# Fitting a minibinder to an Ignavibacteria antitoxin

A methionine projected from a helix at this site, offering a flexible, greasy side chain for a binder to surround. The target was the antitoxin subunit of a toxin-antitoxin system from unclassified Ignavibacteria, or possibly one domain of it. However plausible they seem, all structures and binding effects here were computed, not measured.

Target sequence: MSKEIIAEKIDLILESISIIHERMSKINSADQFVSSPFGIMLLDSIVIRLQIIGEQTKGIDKLDKLLLPKFPSVEWNKIMRLRDLISHHYEDIDYEDIDYEIVFQICKNELPRLTNELQKIKLELRDT

Starting binder sequence: SELREVVAEFNRKPQELLDLDEGDAEGAEALLRAIIALAEEIVELYRERRARGEKLSPRERRAYFLAVRLVRYVEREEAEQ

Backbone model:
């Protein structure tokens, strides 16, 4: 059923947020993402999880176009376009630039709200 | 392929680094050296396959982008000495 698939996608998003939170606990500022090999590795791992969040959110919206708009405190289009917001690809030189300051702000300021709204959606799906 | 195997090892490194005790400076240094060596190898192998026109997987491409950032970081540090 669509509700079961949507709940599974929400669980994948919540798992990705939990992993990001653990990794964000290793740093205190955005600059730490680029000031050492450790920070560079953390940034990459967080970006991968943000991309998963965006793709799963797109999947939810595709399955039920009316669901996410019921929860307007999250800017769902921003979440679905996370890949484009945080990275730029330069095909001629086969290079990807990551906006690490935007990554830091999303993780600190946006993900807690997303968690709260996804929990509300899960409860609504269960209560039918 | 040799690139696929190096990428698989490289991709295990973030969790290994996170699993180290915070006081294990010797272990962290060794692990970071291994990460840089793998990154250098990935950059070389990826560019060789690209030069031959070979198709490269999304996983290999993602590893290459990270590897480039690590190699560029090291090069900047060495140039500042």
């Amino acid at each position: 059923m669509s509700k079961e698939i949507i709940a599974e996608k929400i669980d994948l998003i919540l798992e990705s947020i939990s992993i990001i939170h653990e990794r964000m606990s290793k740093i205190n500022s955005a600059d730490q993402f680029v000031s050492s090999p450790f920070g560079i590795m953390l940034l990459d791992s967080i970006v991968i999880r943000l991309q998963i969040i965006g793709e799963q959110t797109k999947g939810i919206d595709k399955l039920d176009k009316l669901l996410l708009p019921k929860f307007p405190s999250v800017e769902w289009n921003k979440i679905m376009r996370l890949r484009d917001l945080i990275s730029h690809h330069y095909e001629d030189i086969d290079y990807e630039d990551i906006d690490y300051e935007i990554v830091f702000q999303i993780c600190k300021n946006e993900l807690p709200r997303l968690t709260n709204e996804l929990q509300k959606i899960k409860l609504e799906l269960r209560d039918t | 392929s040799e690139l696929r195997e190096v990428v698989a090892e490289f991709n295990r490194k973030p969790q290994e680094l996170l699993d180290l005790d915070e006081g294990d400076a010797e272990g962290a240094e060794a692990l970071l050296r291994a990460i840089i060596a793998l990154a250098e190898e990935i950059v070389e192998l990826y560019r060789e396959r690209r030069a031959r026109g070979e198709k490269l997987s999304p996983r290999e491409r993602r590893a290459y982008f990270l590897a480039v950032r690590l190699v560029r970081y090291v090069e900047r540090e060495e140039a500042e000495q």

That methionine, Met41, shared a helical patch with Pro37, Phe38, Ile40 and Asp44, while a target strand presented Asp94, Tyr95 and Glu96. Each mutant of the 81-residue binder was compared with the working design, the best so far.

## R4A/Q15E/L56M

The binder's Arg4, Gln15 and Leu56 had no steady hold on the target. The mutant ranked about level and was not kept. The new side chains made no lasting contact either, which probably explains the tie.

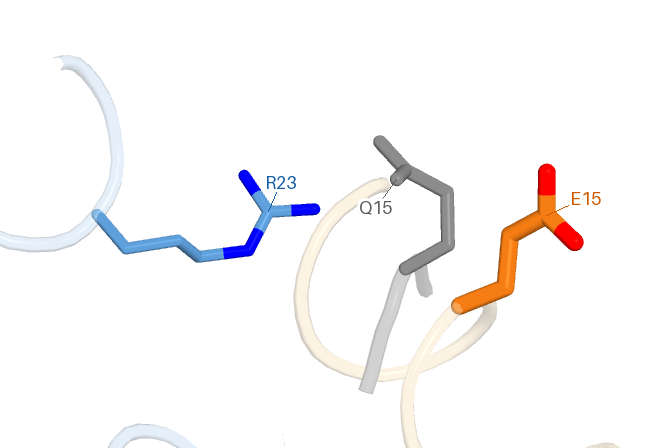
Q15E near Arg23, with the old side chain gray, the new one orange and the target blue. The close-ups each come from a single predicted structure, whose polar contacts are dashed; some don't hold up in repeat predictions, and the text doesn't count them.

## L17A

Leu17, in the binder's first helix, rested against the target's Phe38. Alanine was predicted to weaken binding. It lost that contact, and new ones elsewhere apparently did not make up for uncovering the aromatic ring.

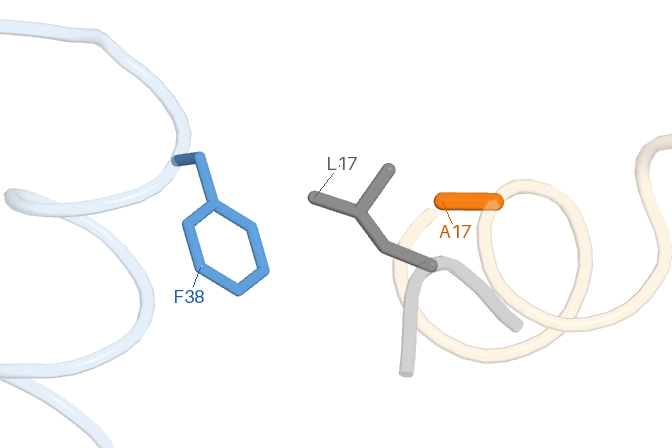
L17A beside the target's Phe38.

## E48A

Glu48, in the binder's second helix, made no regular target contact. The swap left the score essentially unchanged and was set aside. Alanine likewise stayed clear of the interface.

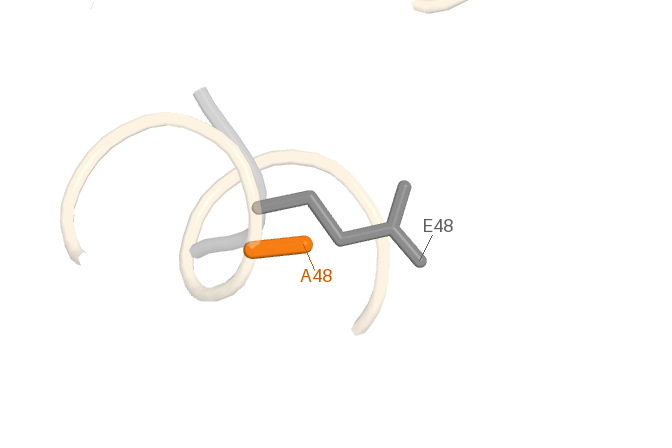
E48A, with no target residue close enough to draw.

## Y64M/R69E/Y73F

In the binder's third helix, Tyr64 grazed Asp94, and Arg69 formed salt bridges with Asp44 and Glu96. Tyr73 covered Ser35, Ser36, Pro37 and Ile40, hydrogen-bonding to the Ser35 backbone. The mutant was far inferior by the score.

The pose shifted: Met64 met Tyr95, Glu69 lay against Val34 and Ile40, and Phe73 lost Ile40 and the hydrogen bond. Reversing a charge beside target acids was the likeliest culprit, though it was not tested alone.

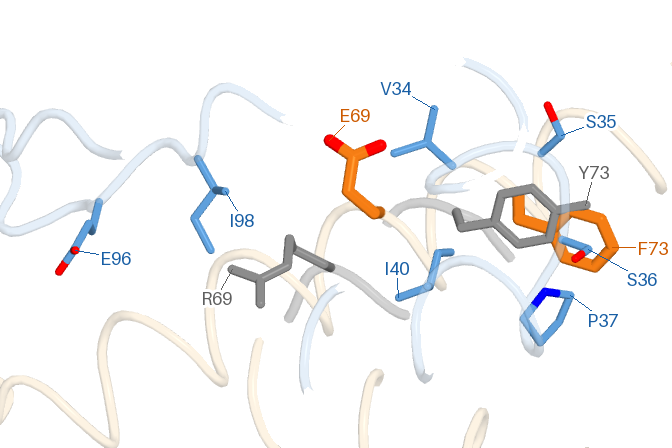
Y73F and R69E with the target's Val34 to Pro37, Ile40 and Glu96.

## P14M/L66R/Y73Q

The binder's Pro14 touched Met41, Leu66 touched Ile40 and Asp44, and Tyr73 lay over the Ser35 to Pro37 stretch. Together the swaps were expected to hurt. Met14 kept Met41, Arg66 traded Ile40 for Ile48, and Gln73 left Ser35 while bonding to the Val34 backbone. Polar replacements may have suited this largely nonpolar surface poorly.

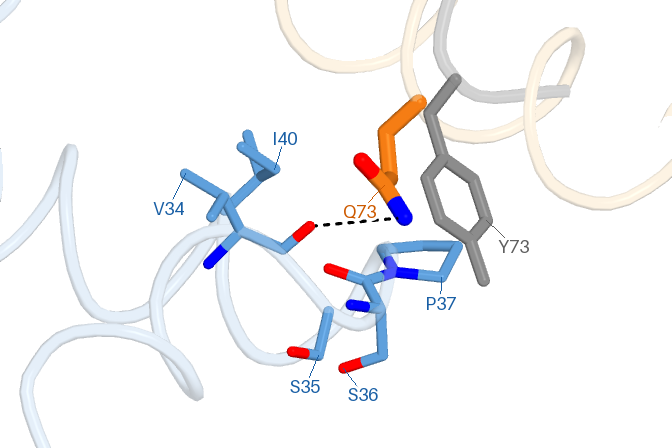
Y73Q with the target's Val34 to Pro37 and Ile40.

## L17W/R50K/Y64D

On the binder, Leu17 contacted Phe38, Arg50 paired with Asp94, and Tyr64 skimmed that same acid. This mutant ranked far worse. Trp17 reached Lys26, Phe38 and Leu42, but the pose moved and neither Lys50 nor Asp64 held the target. The binder's Tyr46 and Arg61 also lost their bonds to Asp94, suggesting that extra packing could not replace this polar network.

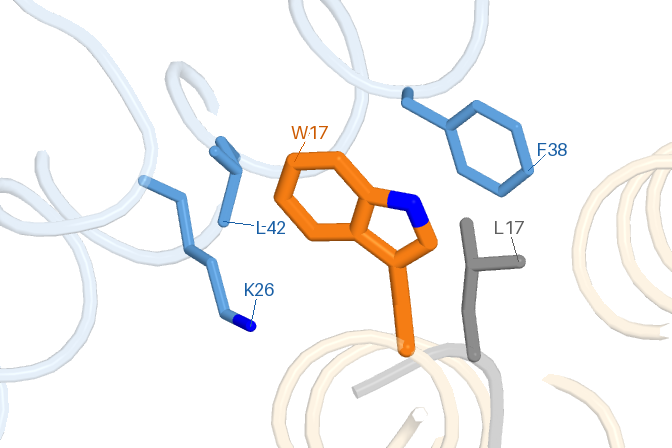
L17W among the target's Lys26, Phe38 and Leu42.

## Y73T

The binder's Tyr73 both packed against Ser35 and bonded to its backbone. Threonine proved inferior by the score. It retained Ser36, Pro37 and Ile40 but lost Ser35, presumably for lack of reach, and the binder's Arg72 came off Tyr95.

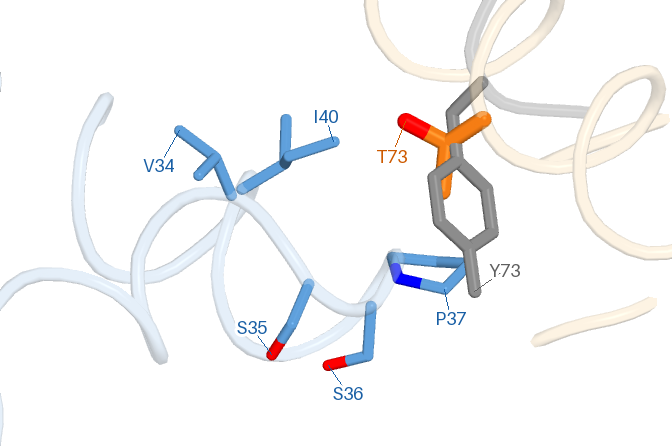
Y73T facing the target's Val34 to Pro37 and Ile40.

## Y73N

The same tyrosine also laid its ring against the target's Pro37. With asparagine, predicted binding weakened. Only Ser36 and Ile40 remained in contact, so a small amide seemed a poor substitute for a broad ring, even though the binder's Arg61 gained a hydrogen bond to His89.

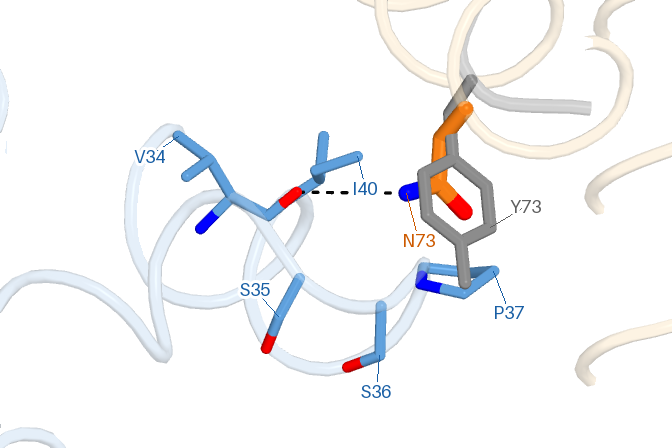
Y73N near the target's Val34 to Pro37 and Ile40.

## Y64R/F65E/L66W

The binder's Tyr64 brushed Asp94, Phe65 lay along Asp94 to Glu96, and Leu66 sat on Ile40 and Asp44. The combination was expected to hurt greatly. No reliable pose emerged, leaving the cause uncertain. Glutamate beside an acidic strand and tryptophan crowding the leucine's space were both possibilities.

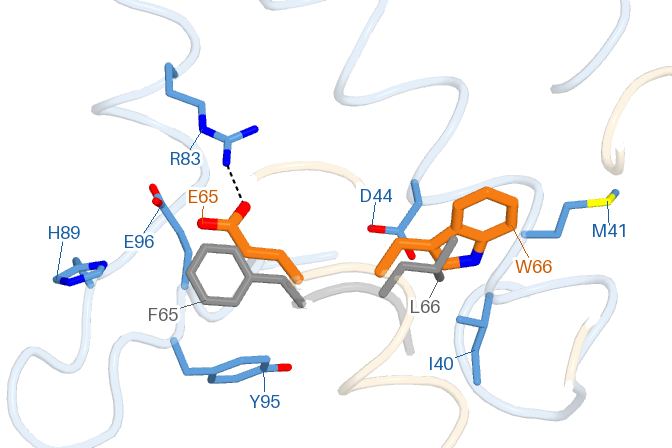
F65E and L66W near the target's Ile40, Met41, Asp44, Tyr95 and Glu96.

## L18M/F65W/Y73H

The binder's Leu18 lightly touched Arg23, Phe38 and Leu42, while Phe65 covered the strand and Tyr73 the Pro37 patch. The mutant ranked about the same and was not adopted. Met18 settled on Phe38 and Leu42, and Trp65 added His89 and a bond to the Asp94 backbone. His73 preserved the tyrosine's packing without its hydrogen bond, hinting that the ring mattered more.

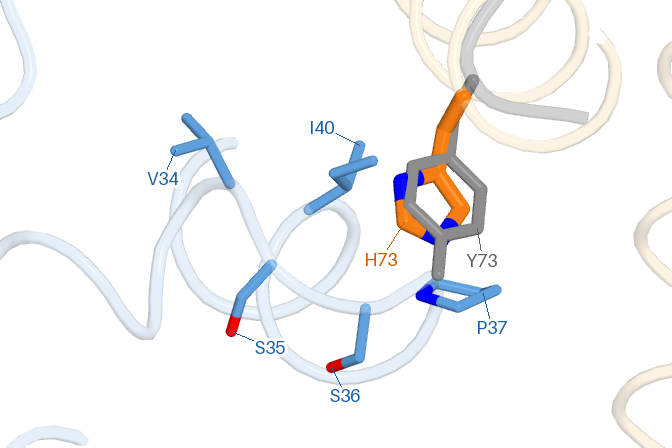
Y73H against the target's Val34 to Pro37 and Ile40.

## R62Q

Arg62, in the binder's third helix, had no persistent target partner. Glutamine was predicted to strengthen binding, and this mutant became the working design.

Gln62 only grazed Asp44, Ile48, Gln51 and Glu96. Meanwhile the binder's Arg61 bonded to His89, and Arg69 gained Tyr95 and the Glu96 backbone. Removing a charge may have let these neighboring arginines settle, but the contacts offered no firm explanation.

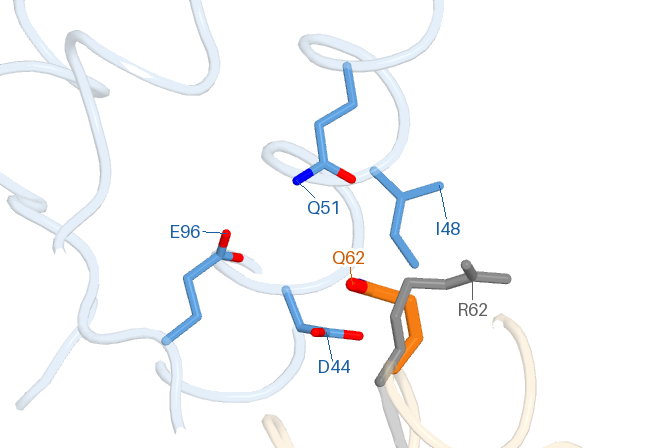
R62Q near the target's Asp44, Ile48, Gln51 and Glu96.

## P14V/L17A/Y73F

In the new working design, Pro14 and Leu17 both touched Met41, and Tyr73 packed on its usual patch without the hydrogen bond. The mutant was superior by the score, and all three swaps were carried forward.

Val14 and Ala17 kept Met41, Phe73 kept the whole patch, and the binder's Leu18 gained Met41 and Leu42. Valine may have suited the helix better than proline, but no swap could be credited individually. L17A, unfavorable earlier, perhaps cost less now that the leucine no longer covered Phe38.

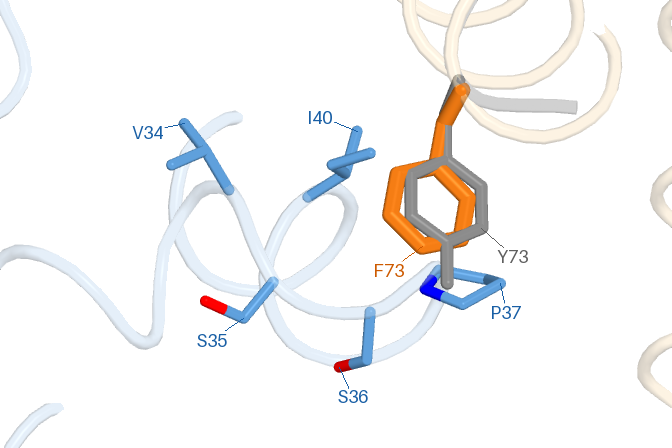
Y73F over the target's Val34 to Pro37 and Ile40.

## V14I/R50A/L70A

The binder's Val14 contacted Met41, Arg50 lay on Asp94 and bonded to the Ile93 backbone, and Leu70 covered Pro37 and Ile40. Predicted binding was much weaker. The mutant could not be placed with confidence, though the alanines plausibly removed support from the strand and the helical patch at once.

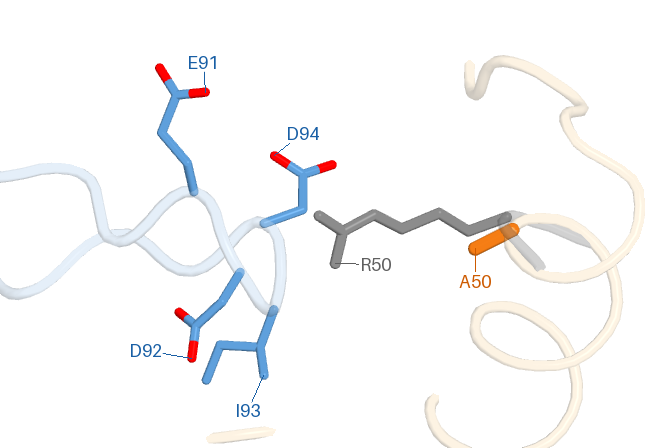
R50A, laid onto the earlier design's pose, beside the target's Glu91 to Asp94.

## F65N

The binder's Phe65 stretched across Asp94, Tyr95 and Glu96. Asparagine was expected neither to help nor to hurt appreciably, so phenylalanine stayed. Asn65 lost Asp94 but kept the others and bonded to the Glu96 backbone, perhaps offsetting the lost packing.

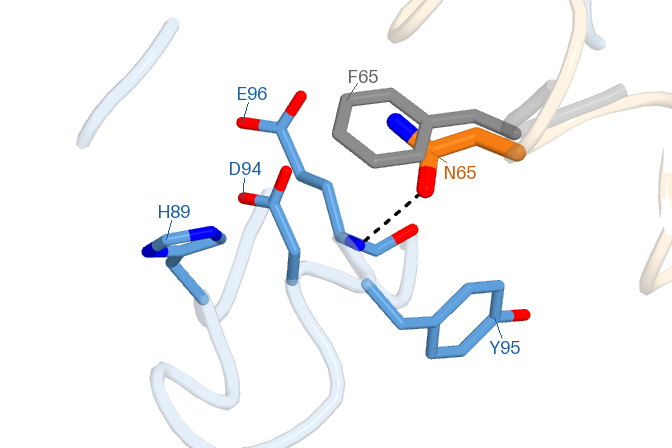
F65N with the target's His89, Asp94, Tyr95 and Glu96.

## I35N/L66A/V68I

Ile35, in the binder's second helix, touched Met41. Leu66 contacted Ile40, Met41 and Asp44, and Val68 met Tyr95. The mutant ranked far worse. Ile68 kept Tyr95, but Asn35 disengaged, Ala66 retained only Asp44, and the binder's Ala17 also left Met41. Stripping the methionine's nonpolar cover was the probable cost.

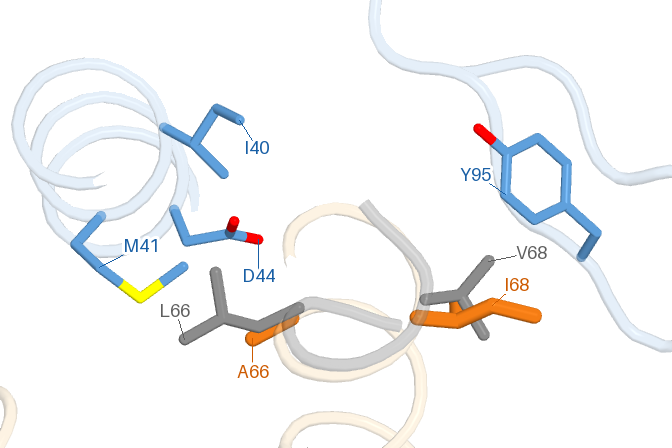
L66A and V68I with the target's Ile40, Met41, Asp44 and Tyr95.

## L66A/V68E/R69M

The binder's Leu66 and Val68 packed as before, while Arg69 linked Asp44, Tyr95 and the Glu96 backbone. These swaps were predicted to weaken binding sharply. Ala66 again held only Asp44, Glu68 scarcely reached Tyr95, and Met69 lay on Val34 and Ile40, with no salt bridge. Lost packing and lost charge pairing could both have contributed.

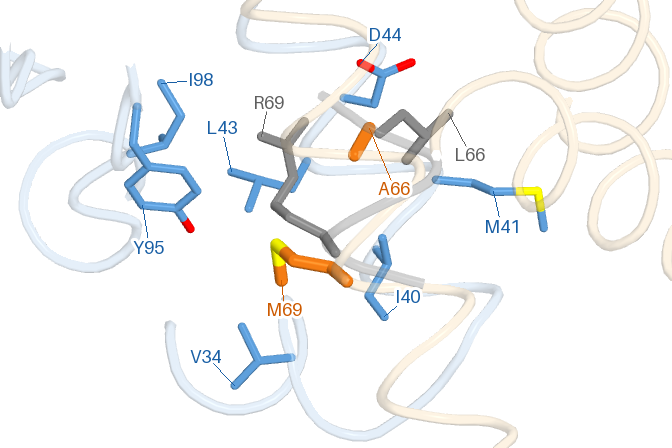
R69M and L66A near the target's Val34, Ile40, Met41, Asp44 and Tyr95.

## The resulting design

The best design overall carried P14V/L17A/R62Q/Y73F. It ranked far better than the start, with a confidently predicted interface.

Final binder sequence: SELREVVAEFNRKVQEALDLDEGDAEGAEALLRAIIALAEEIVELYRERRARGEKLSPRERQAYFLAVRLVRFVEREEAEQ

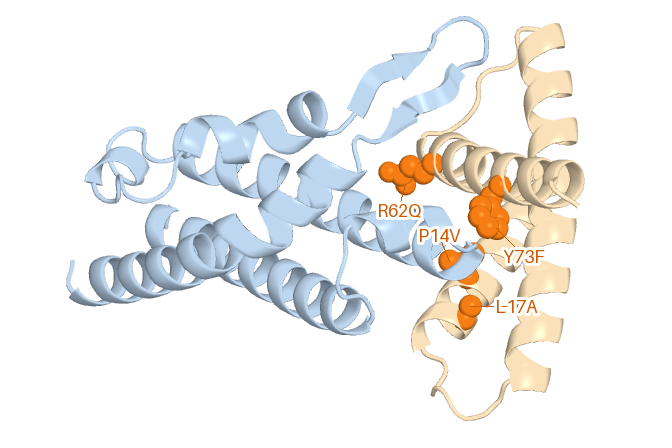
The final complex, with the target pale blue, the binder pale orange and the changed side chains as orange spheres.

## What the target favored

The predictions favored nonpolar cover on the target's helical patch. The binder's Val14, Ala17, Leu18, Ile35 and Leu66 surrounded Met41, while Leu70 and Phe73 covered Pro37 and Ile40. Position 73 did best with an aromatic ring and appeared not to need a hydroxyl.

The target's acids favored hydrogen-bond donors and positive charge: Tyr46, Arg50 and Arg61 around Asp94, and Arg69 at Asp44. The binder's Val68 and Arg72 flanked Tyr95. Position 65 tolerated asparagine or, alongside other swaps, tryptophan, and glutamine outranked arginine at 62.

The predictions argued against small polar residues at 73 and, less directly, against acids facing the acidic strand. Every mutant that replaced Ile35, Arg50, Leu66, Arg69 or Leu70 also ranked worse, so these seemed worth preserving, although none was changed alone.